Fitting an antibody to the face of a thioesterase

Exposed beta strands pose an awkward chemical problem: charged, polar and greasy groups lie side by side, and a binder must cover them without stranding those that need water or a hydrogen-bond partner. Here the strands belong to a thioesterase superfamily protein from Candidatus Jorgensenbacteria.

Target: MKVVVDGSDIDEYCHKNYKAYPRLFEPAQDAFMNERGIGFAAIEQLFGLRSPVKLMEVAYHQELREGDEVEITTEVSVGNTSITYYQAATKDGVVAAEMKLVVVLTTSEGPARIPDEIRAKLK

Starting antibody Fv: VH: QVQLVQSGAEVKKPGASVKVSCKASGYFFLLRQLHWVRQAPGQRLEWMGWIFPHLDVTRYSQKFQDRVTITRDTSTTTAYMELSSLRSEDTAVYYCALDRLVFLEEYVAIWGQGTMVTVSS VL: DIVMTQSPDSLAVSLGERATINCKSSQSLFNSLTGKNELAWYQQKPGQPPNLLIYWASTRASGVPDRFSGSGSGTDFTLTISSLQAEDVAVYYCHQFLSNSLTFGGGTKVEIK

Folding the sequences together gives this model.
Amino acid sequence: MKVVVDGSDIDEYCHKNYKAYPRLFEPAQDAFMNERGIGFAAIEQLFGLRSPVKLMEVAYHQELREGDEVEITTEVSVGNTSITYYQAATKDGVVAAEMKLVVVLTTSEGPARIPDEIRAKLK
Amino acid sequence: QVQLVQSGAEVKKPGASVKVSCKASGYFFLLRQLHWVRQAPGQRLEWMGWIFPHLDVTRYSQKFQDRVTITRDTSTTTAYMELSSLRSEDTAVYYCALDRLVFLEEYVAIWGQGTMVTVSS
Amino acid sequence: DIVMTQSPDSLAVSLGERATINCKSSQSLFNSLTGKNELAWYQQKPGQPPNLLIYWASTRASGVPDRFSGSGSGTDFTLTISSLQAEDVAVYYCHQFLSNSLTFGGGTKVEIK
Repeated sequence: MKVVVDGSDIDEYCHKNYKAYPRLFEPAQDAFMNERGIGFAAIEQLFGLRSPVKLMEVAYHQELREGDEVEITTEVSVGNTSITYYQAATKDGVVAAEMKLVVVLTTSEGPARIPDEIRAKLK
Repeated sequence: QVQLVQSGAEVKKPGASVKVSCKASGYFFLLRQLHWVRQAPGQRLEWMGWIFPHLDVTRYSQKFQDRVTITRDTSTTTAYMELSSLRSEDTAVYYCALDRLVFLEEYVAIWGQGTMVTVSS
Repeated sequence: DIVMTQSPDSLAVSLGERATINCKSSQSLFNSLTGKNELAWYQQKPGQPPNLLIYWASTRASGVPDRFSGSGSGTDFTLTISSLQAEDVAVYYCHQFLSNSLTFGGGTKVEIK
């Protein structure tokens, strides 16, 4: 998924702001899940589950500047109650940043086992 | 556990081509650049190029760009390096490697076992 | 391209004594985003692939003995073996991973005197 670095994400030294990197990856997470019919809204409506973030880790390797076109590659793994996103942001094939995001599916009673239907669509 | 397993040794004549395979496992193949590096006997390690498997994007060292082709098969998580117009100085051990791609605070440096390519008449 | 220059080309050291290997890069290896010098040291024994010793100039890889240490910053780096053991006979390479292409030093062969 291509993403263009937004001017609102640039600090006074013309570098990508640290806090803007989660926003760089988020559209690709949504696209990955929506393509499989298990977007956030579908998970909540069909299964009554919420998807809070448990852990977010970001690694920076190269500077990104306003107007840079980056490609976001997304892979997903499935645990018992968690979905983990692994993502790379590349500029001209060179990895500029990586992200790991752990999401836990929950009910009001705590973490819930991921339904087999969701599990099947992530294969 | 991340593994890179390479195809077996090859003997070639000058002018031929060689294609070395590298089967990757234990990590997300699409998310990481995979490098090819060679080492002639008694010589320094020499970078040949890399591939980013998701986008099928490659970059070659200037020395090899006219003779090397790096490809991959995403369904088998296998990368390939093909070197054409072989010469005797291409006799070397050829390695695939994962390098510099760290997942956060952890440096990953994984090398294949190497593939000896011998070019002789 | 970043040029890596190692010295010496070979080094003979008595068992238990200190071995010192130097590596110089043609430009700084400091990455302001990571706050690290993106230099690694490899050990290579005959017939084997390189084995990682040190990364980020001074961080010892898992399982590497305490006698191996790395130091330096910017363009000048040093690998030190504080007390040479017989199993340390190998070729040692410095390697930069700051750029898109990988470059290696010419290697330093360490032998027992």

H: and L: mark the antibody's heavy and light chains, and unprefixed residues are the target's. Numbering runs sequentially along each chain. All structures and effects on binding are computed predictions, not measurements. The starting design serves as the current lead until a variant improves on it.

1. Problem: What does changing H:phenylalanine 103 to leucine do? Solution: Computed binding holds about level, and the edit is not kept. In the third heavy-chain loop, the ring rests against Tyr86, Met99 and Lys100, whereas leucine only grazes Glu98. The contacts don't explain why this loss costs so little.

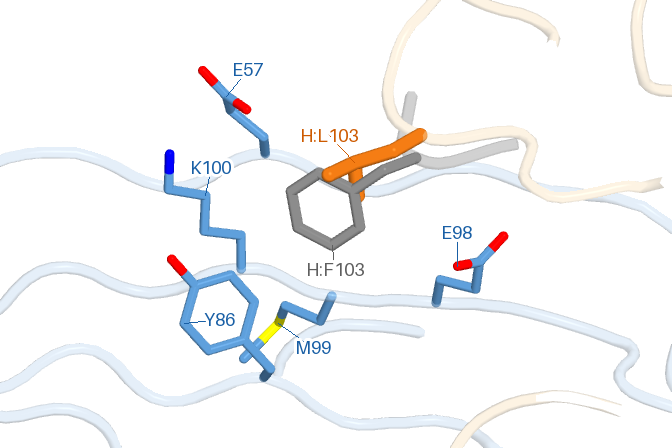
H:phenylalanine 103 (gray) to leucine (orange), with target residues including Tyr86, Glu98, Met99 and Lys100 in blue. These views use one predicted model apiece and draw its polar contacts as dashes; some don't hold up in repeat predictions, and the text doesn't count them.

2. Problem: What about H:phenylalanine 52 to leucine with L:threonine 34 to serine? Solution: Computed binding goes down sharply. The ring, in the second heavy-chain loop, covers Thr90, Gly93 and Val95, while the threonine brushes Tyr60. The variant cannot be placed reliably, and this pairing alone cannot separate the edits.

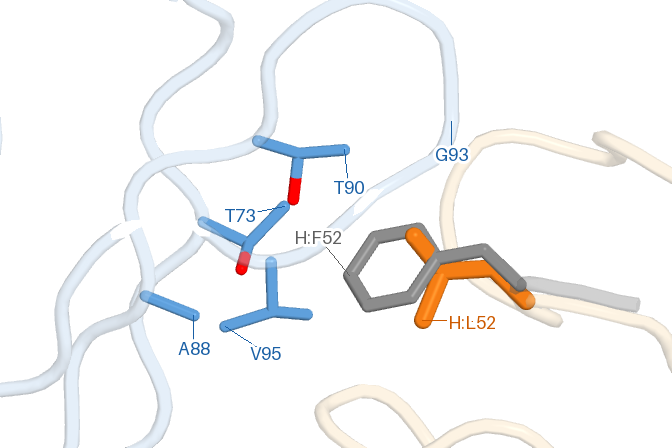
H:phenylalanine 52 to leucine, beside Thr90, Gly93 and Val95.

3. Problem: How does H:leucine 55 to serine fare? Solution: It is predicted to strengthen binding greatly, and this variant becomes the current lead. Leucine presses against Glu71, which serine scarcely reaches. Elsewhere, H:Gln33 gains a hydrogen bond to the Gly93 backbone and H:His54 meets Glu71, while H:Phe52 leaves Val95. Removing greasy bulk beside a carboxylate may let the loops settle better.

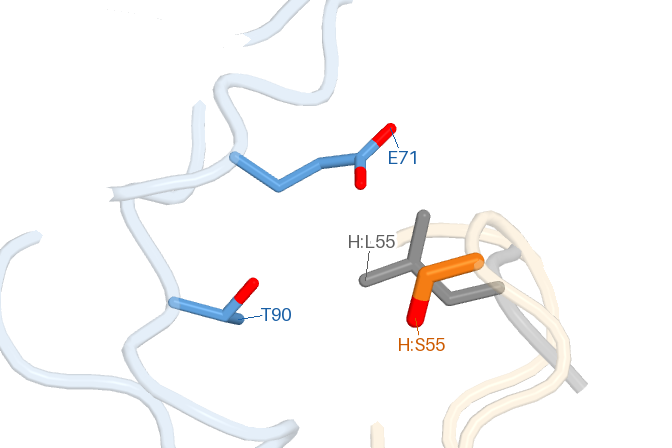
H:leucine 55 to serine, with Glu71 and Thr90.

4. Problem: What follows from H:arginine 32 to proline? Solution: Computed binding goes far down, and no dependable pose emerges. This arginine in the first heavy-chain loop forms a salt bridge with Glu98. Proline removes the charge and constrains the backbone, and either could matter.

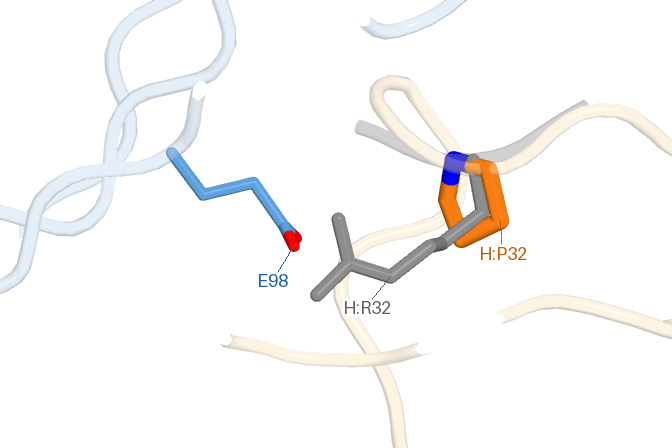
H:arginine 32 to proline near Glu98, overlaid on the earlier design's pose.

5. Problem: What does H:phenylalanine 52 to leucine do alone? Solution: It is predicted to weaken binding greatly. Leucine keeps the ring's contacts with Thr90 and Gly93 but misses Thr73, which the ring reaches in the current lead. H:Leu31 also loses Gln87, and L:Leu33 loses Glu63, suggesting that the ring helps seat the whole antibody.

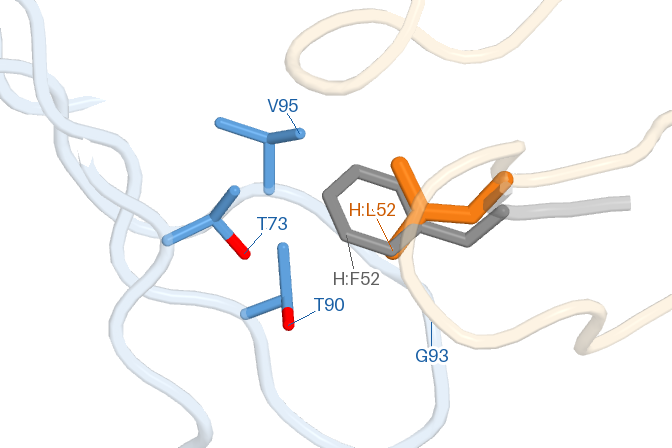
H:phenylalanine 52 to leucine, with Thr73, Thr90 and Gly93.

6. Problem: And H:phenylalanine 52 to isoleucine? Solution: Computed binding goes down steeply, leaving the pose uncertain. Isoleucine, like leucine, is hydrophobic, so the patch at Thr73, Thr90 and Gly93 seems to favor a flat ring specifically.

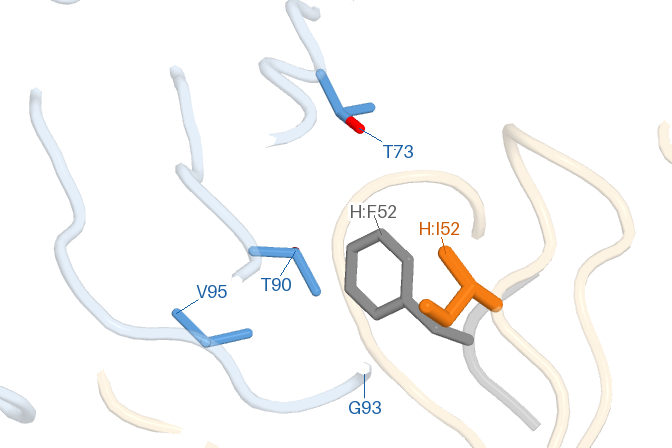
H:phenylalanine 52 to isoleucine, with Thr73, Thr90 and Gly93.

7. Problem: What comes of H:histidine 54 to tyrosine? Solution: The edit is predicted to weaken binding severely. Histidine lies against Glu71 and Thr73 and hydrogen-bonds to the latter. Tyrosine may be too long to preserve that bond, though there is no trustworthy pose to check.

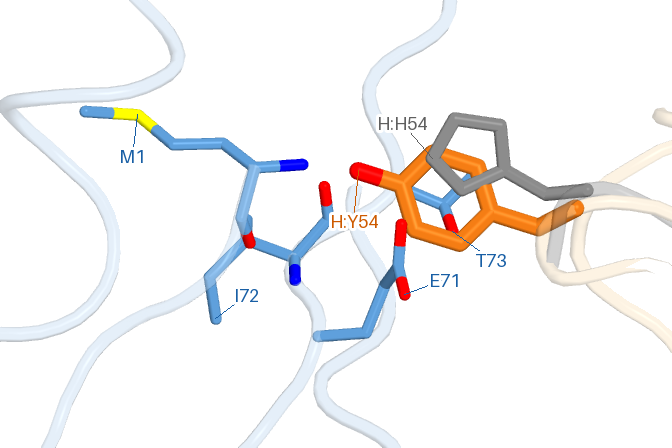
H:histidine 54 to tyrosine near Glu71 and Thr73, overlaid on the earlier design's pose.

8. Problem: How do H:phenylalanine 28 to leucine and H:phenylalanine 103 to tryptophan combine? Solution: Computed binding goes far down. In the current lead, H:Phe28 touches Glu75 and Tyr86, while H:Phe103 meets Glu57, Glu98, Met99 and Lys100. Lost surface at one site or crowding at the other is plausible, but the variant's placement is unresolved.

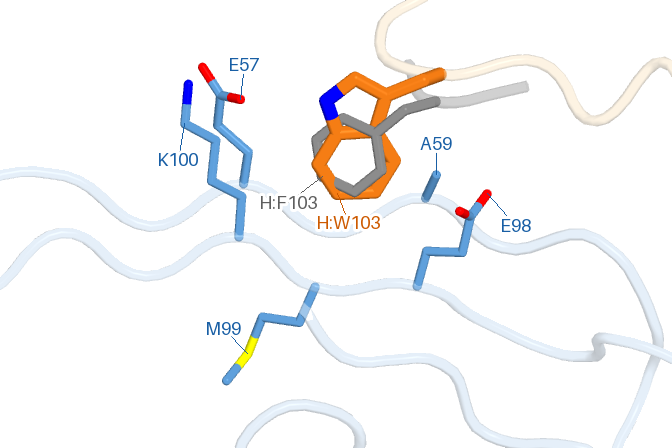
H:phenylalanine 103 to tryptophan, with Glu57, Glu98, Met99 and Lys100.

9. Problem: What about H:leucine 31 to tyrosine with H:phenylalanine 103 to isoleucine? Solution: Together they are predicted to weaken binding greatly. H:Leu31 nestles among Thr73, Glu75, Tyr86 and Gln87, where tyrosine may not fit, and isoleucine removes the ring beside Met99. No reliable pose results, and neither edit can be singled out.

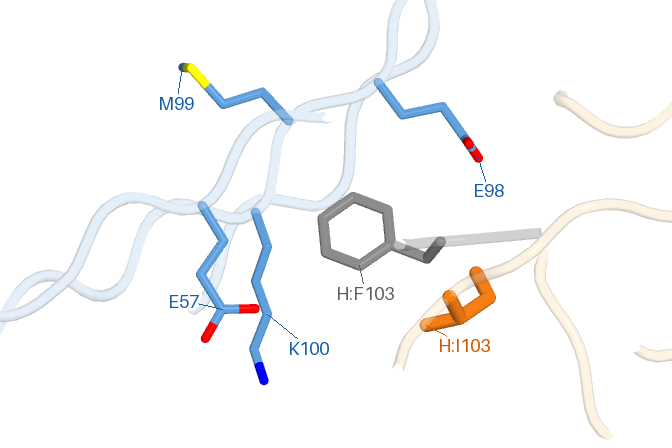
H:phenylalanine 103 to isoleucine near Glu98, Met99 and Lys100, overlaid on the earlier design's pose.

10. Problem: What happens with H:phenylalanine 52 to tyrosine and L:leucine 33 to valine? Solution: Computed binding goes up, and both edits enter the current lead. Tyrosine stays against Thr90 and Gly93 and adds a hydrogen bond to Thr73. In the first light-chain loop, valine retains Tyr60, Gln62 and Glu63 and gains His61, which L:Thr34 now meets too. The new hydroxyl, a closer loop fit or both may be responsible.

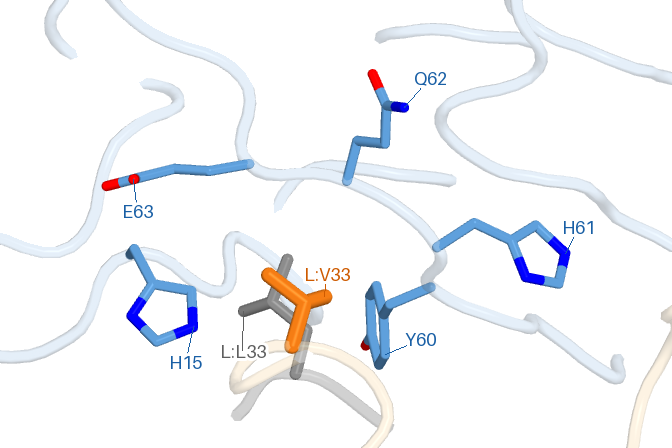
L:leucine 33 to valine, with Tyr60, His61, Gln62 and Glu63.

11. Problem: What do H:phenylalanine 28 to histidine and L:glutamate 38 to tyrosine do? Solution: Computed binding goes down heavily, with no credible pose. Histidine makes the ring beside Glu75 and Tyr86 smaller and more polar. L:Glu38 has no lasting target contact, but replacing it could disturb the loops, so the cause stays open.

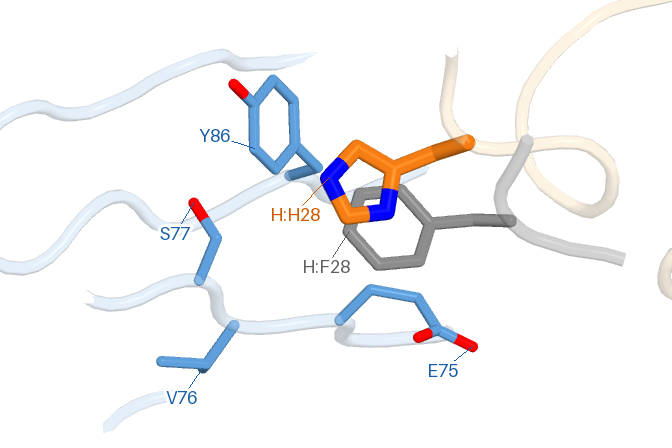
H:phenylalanine 28 to histidine, beside Glu75 and Tyr86.

12. Problem: How does L:asparagine 31 to aspartate fare? Solution: It is predicted to weaken binding sharply. Asparagine hydrogen-bonds to the His61 backbone. Aspartate is similar in shape, but its charged side chain cannot donate a hydrogen bond, a plausible cause that the uncertain pose cannot confirm.

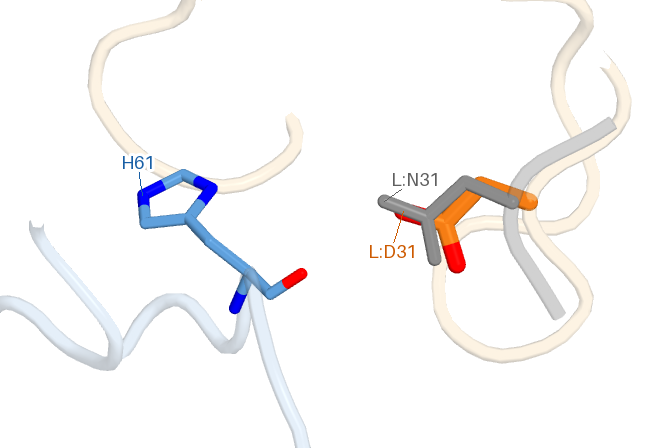
L:asparagine 31 to aspartate near His61, overlaid on the earlier design's pose.

13. Problem: What about H:leucine 101 to proline with L:threonine 34 to asparagine? Solution: Computed binding is essentially unchanged, so the current lead stands. Proline skims His61, whereas leucine has no stable contact. Asparagine trades threonine's firmer contact with His61 for glancing ones with Tyr60 and His61. Both positions appear peripheral.

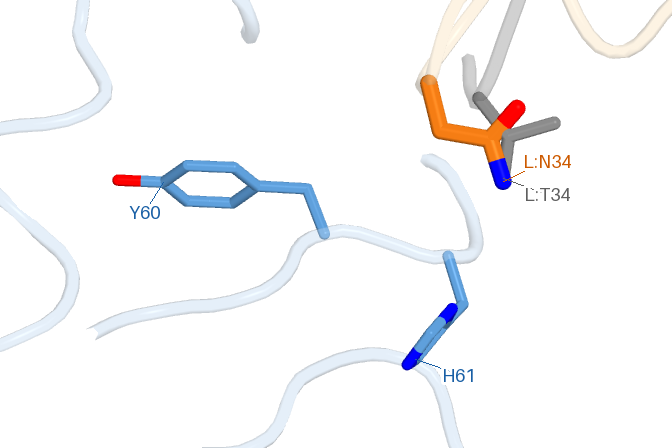
L:threonine 34 to asparagine, beside Tyr60 and His61.

14. Problem: What follows from L:leucine 102 to tryptophan? Solution: Computed binding stays about the same, and leucine is retained. Neither side chain at this spot in the third light-chain loop consistently reaches the target, which probably explains the indifference.

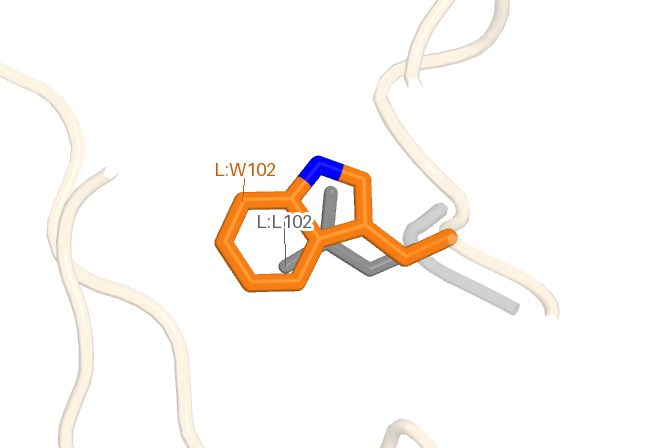
L:leucine 102 to tryptophan, with no target residue close enough to draw.

15. Problem: How do H:glutamine 33 to asparagine and H:leucine 104 to valine combine? Solution: Computed binding goes far down. Asparagine preserves the bond to the Gly93 backbone, but valine loses leucine's contacts with Glu57 and Ala59. H:Trp50 also leaves Val94, H:Tyr52 leaves Gly93, and H:His54 loses its bond to Thr73. Either shortened side chain could be shifting the fit.

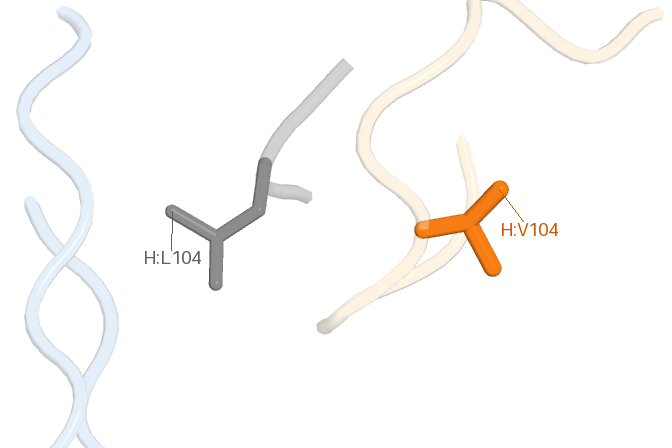
H:leucine 104 to valine, with the old binder overlaid on the new pose and no target residue close enough to draw.

16. Problem: What does H:leucine 101 to proline do alone? Solution: Computed binding holds roughly steady, and the edit is left out. Leucine makes no persistent contact and proline only brushes His61 and Glu98, so little seems to be at stake here.

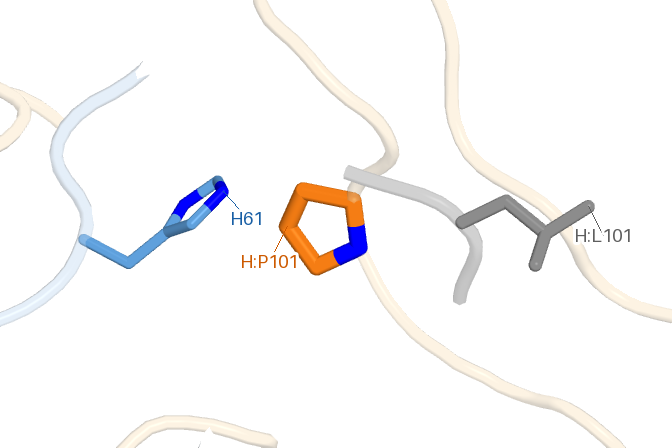
H:leucine 101 to proline near His61, with the old binder overlaid on the new pose.

The best design overall is variant 10, carrying H:leucine 55 to serine, H:phenylalanine 52 to tyrosine and L:leucine 33 to valine. Its computed binding is far above the start's, and its interface is confidently modelled.

Final design: VH: QVQLVQSGAEVKKPGASVKVSCKASGYFFLLRQLHWVRQAPGQRLEWMGWIYPHSDVTRYSQKFQDRVTITRDTSTTTAYMELSSLRSEDTAVYYCALDRLVFLEEYVAIWGQGTMVTVSS VL: DIVMTQSPDSLAVSLGERATINCKSSQSLFNSVTGKNELAWYQQKPGQPPNLLIYWASTRASGVPDRFSGSGSGTDFTLTISSLQAEDVAVYYCHQFLSNSLTFGGGTKVEIK

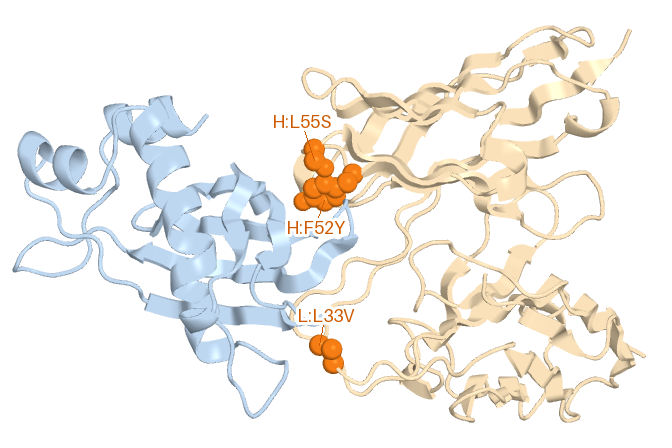
The final complex, with the target pale blue, the binder pale orange and the changed side chains as orange spheres.

What does this target want? The predictions favor an aromatic ring, as in H:Tyr52, over Thr90 and Gly93, and the small, polar H:Ser55 beside Glu71. They also favor precise polar partners: H:His54 for Thr73, the positive H:Arg32 for Glu98 and the neutral amide of L:Asn31 for the His61 backbone.

Hydrophobic contacts from H:Phe28, H:Leu31, H:Leu104 and L:Val33, plus the bond from H:Gln33 to the Gly93 backbone, support this arrangement, although these positions are edited only in pairs. H:Phe103 tolerates leucine in the starting design, and the edits at H:Leu101 and L:Leu102 change little.

The predictions argue against replacing the ring over Thr90 with a branched aliphatic side chain, putting leucine against Glu71, or giving up the salt bridge and well-placed hydrogen bonds, even for a residue of similar shape.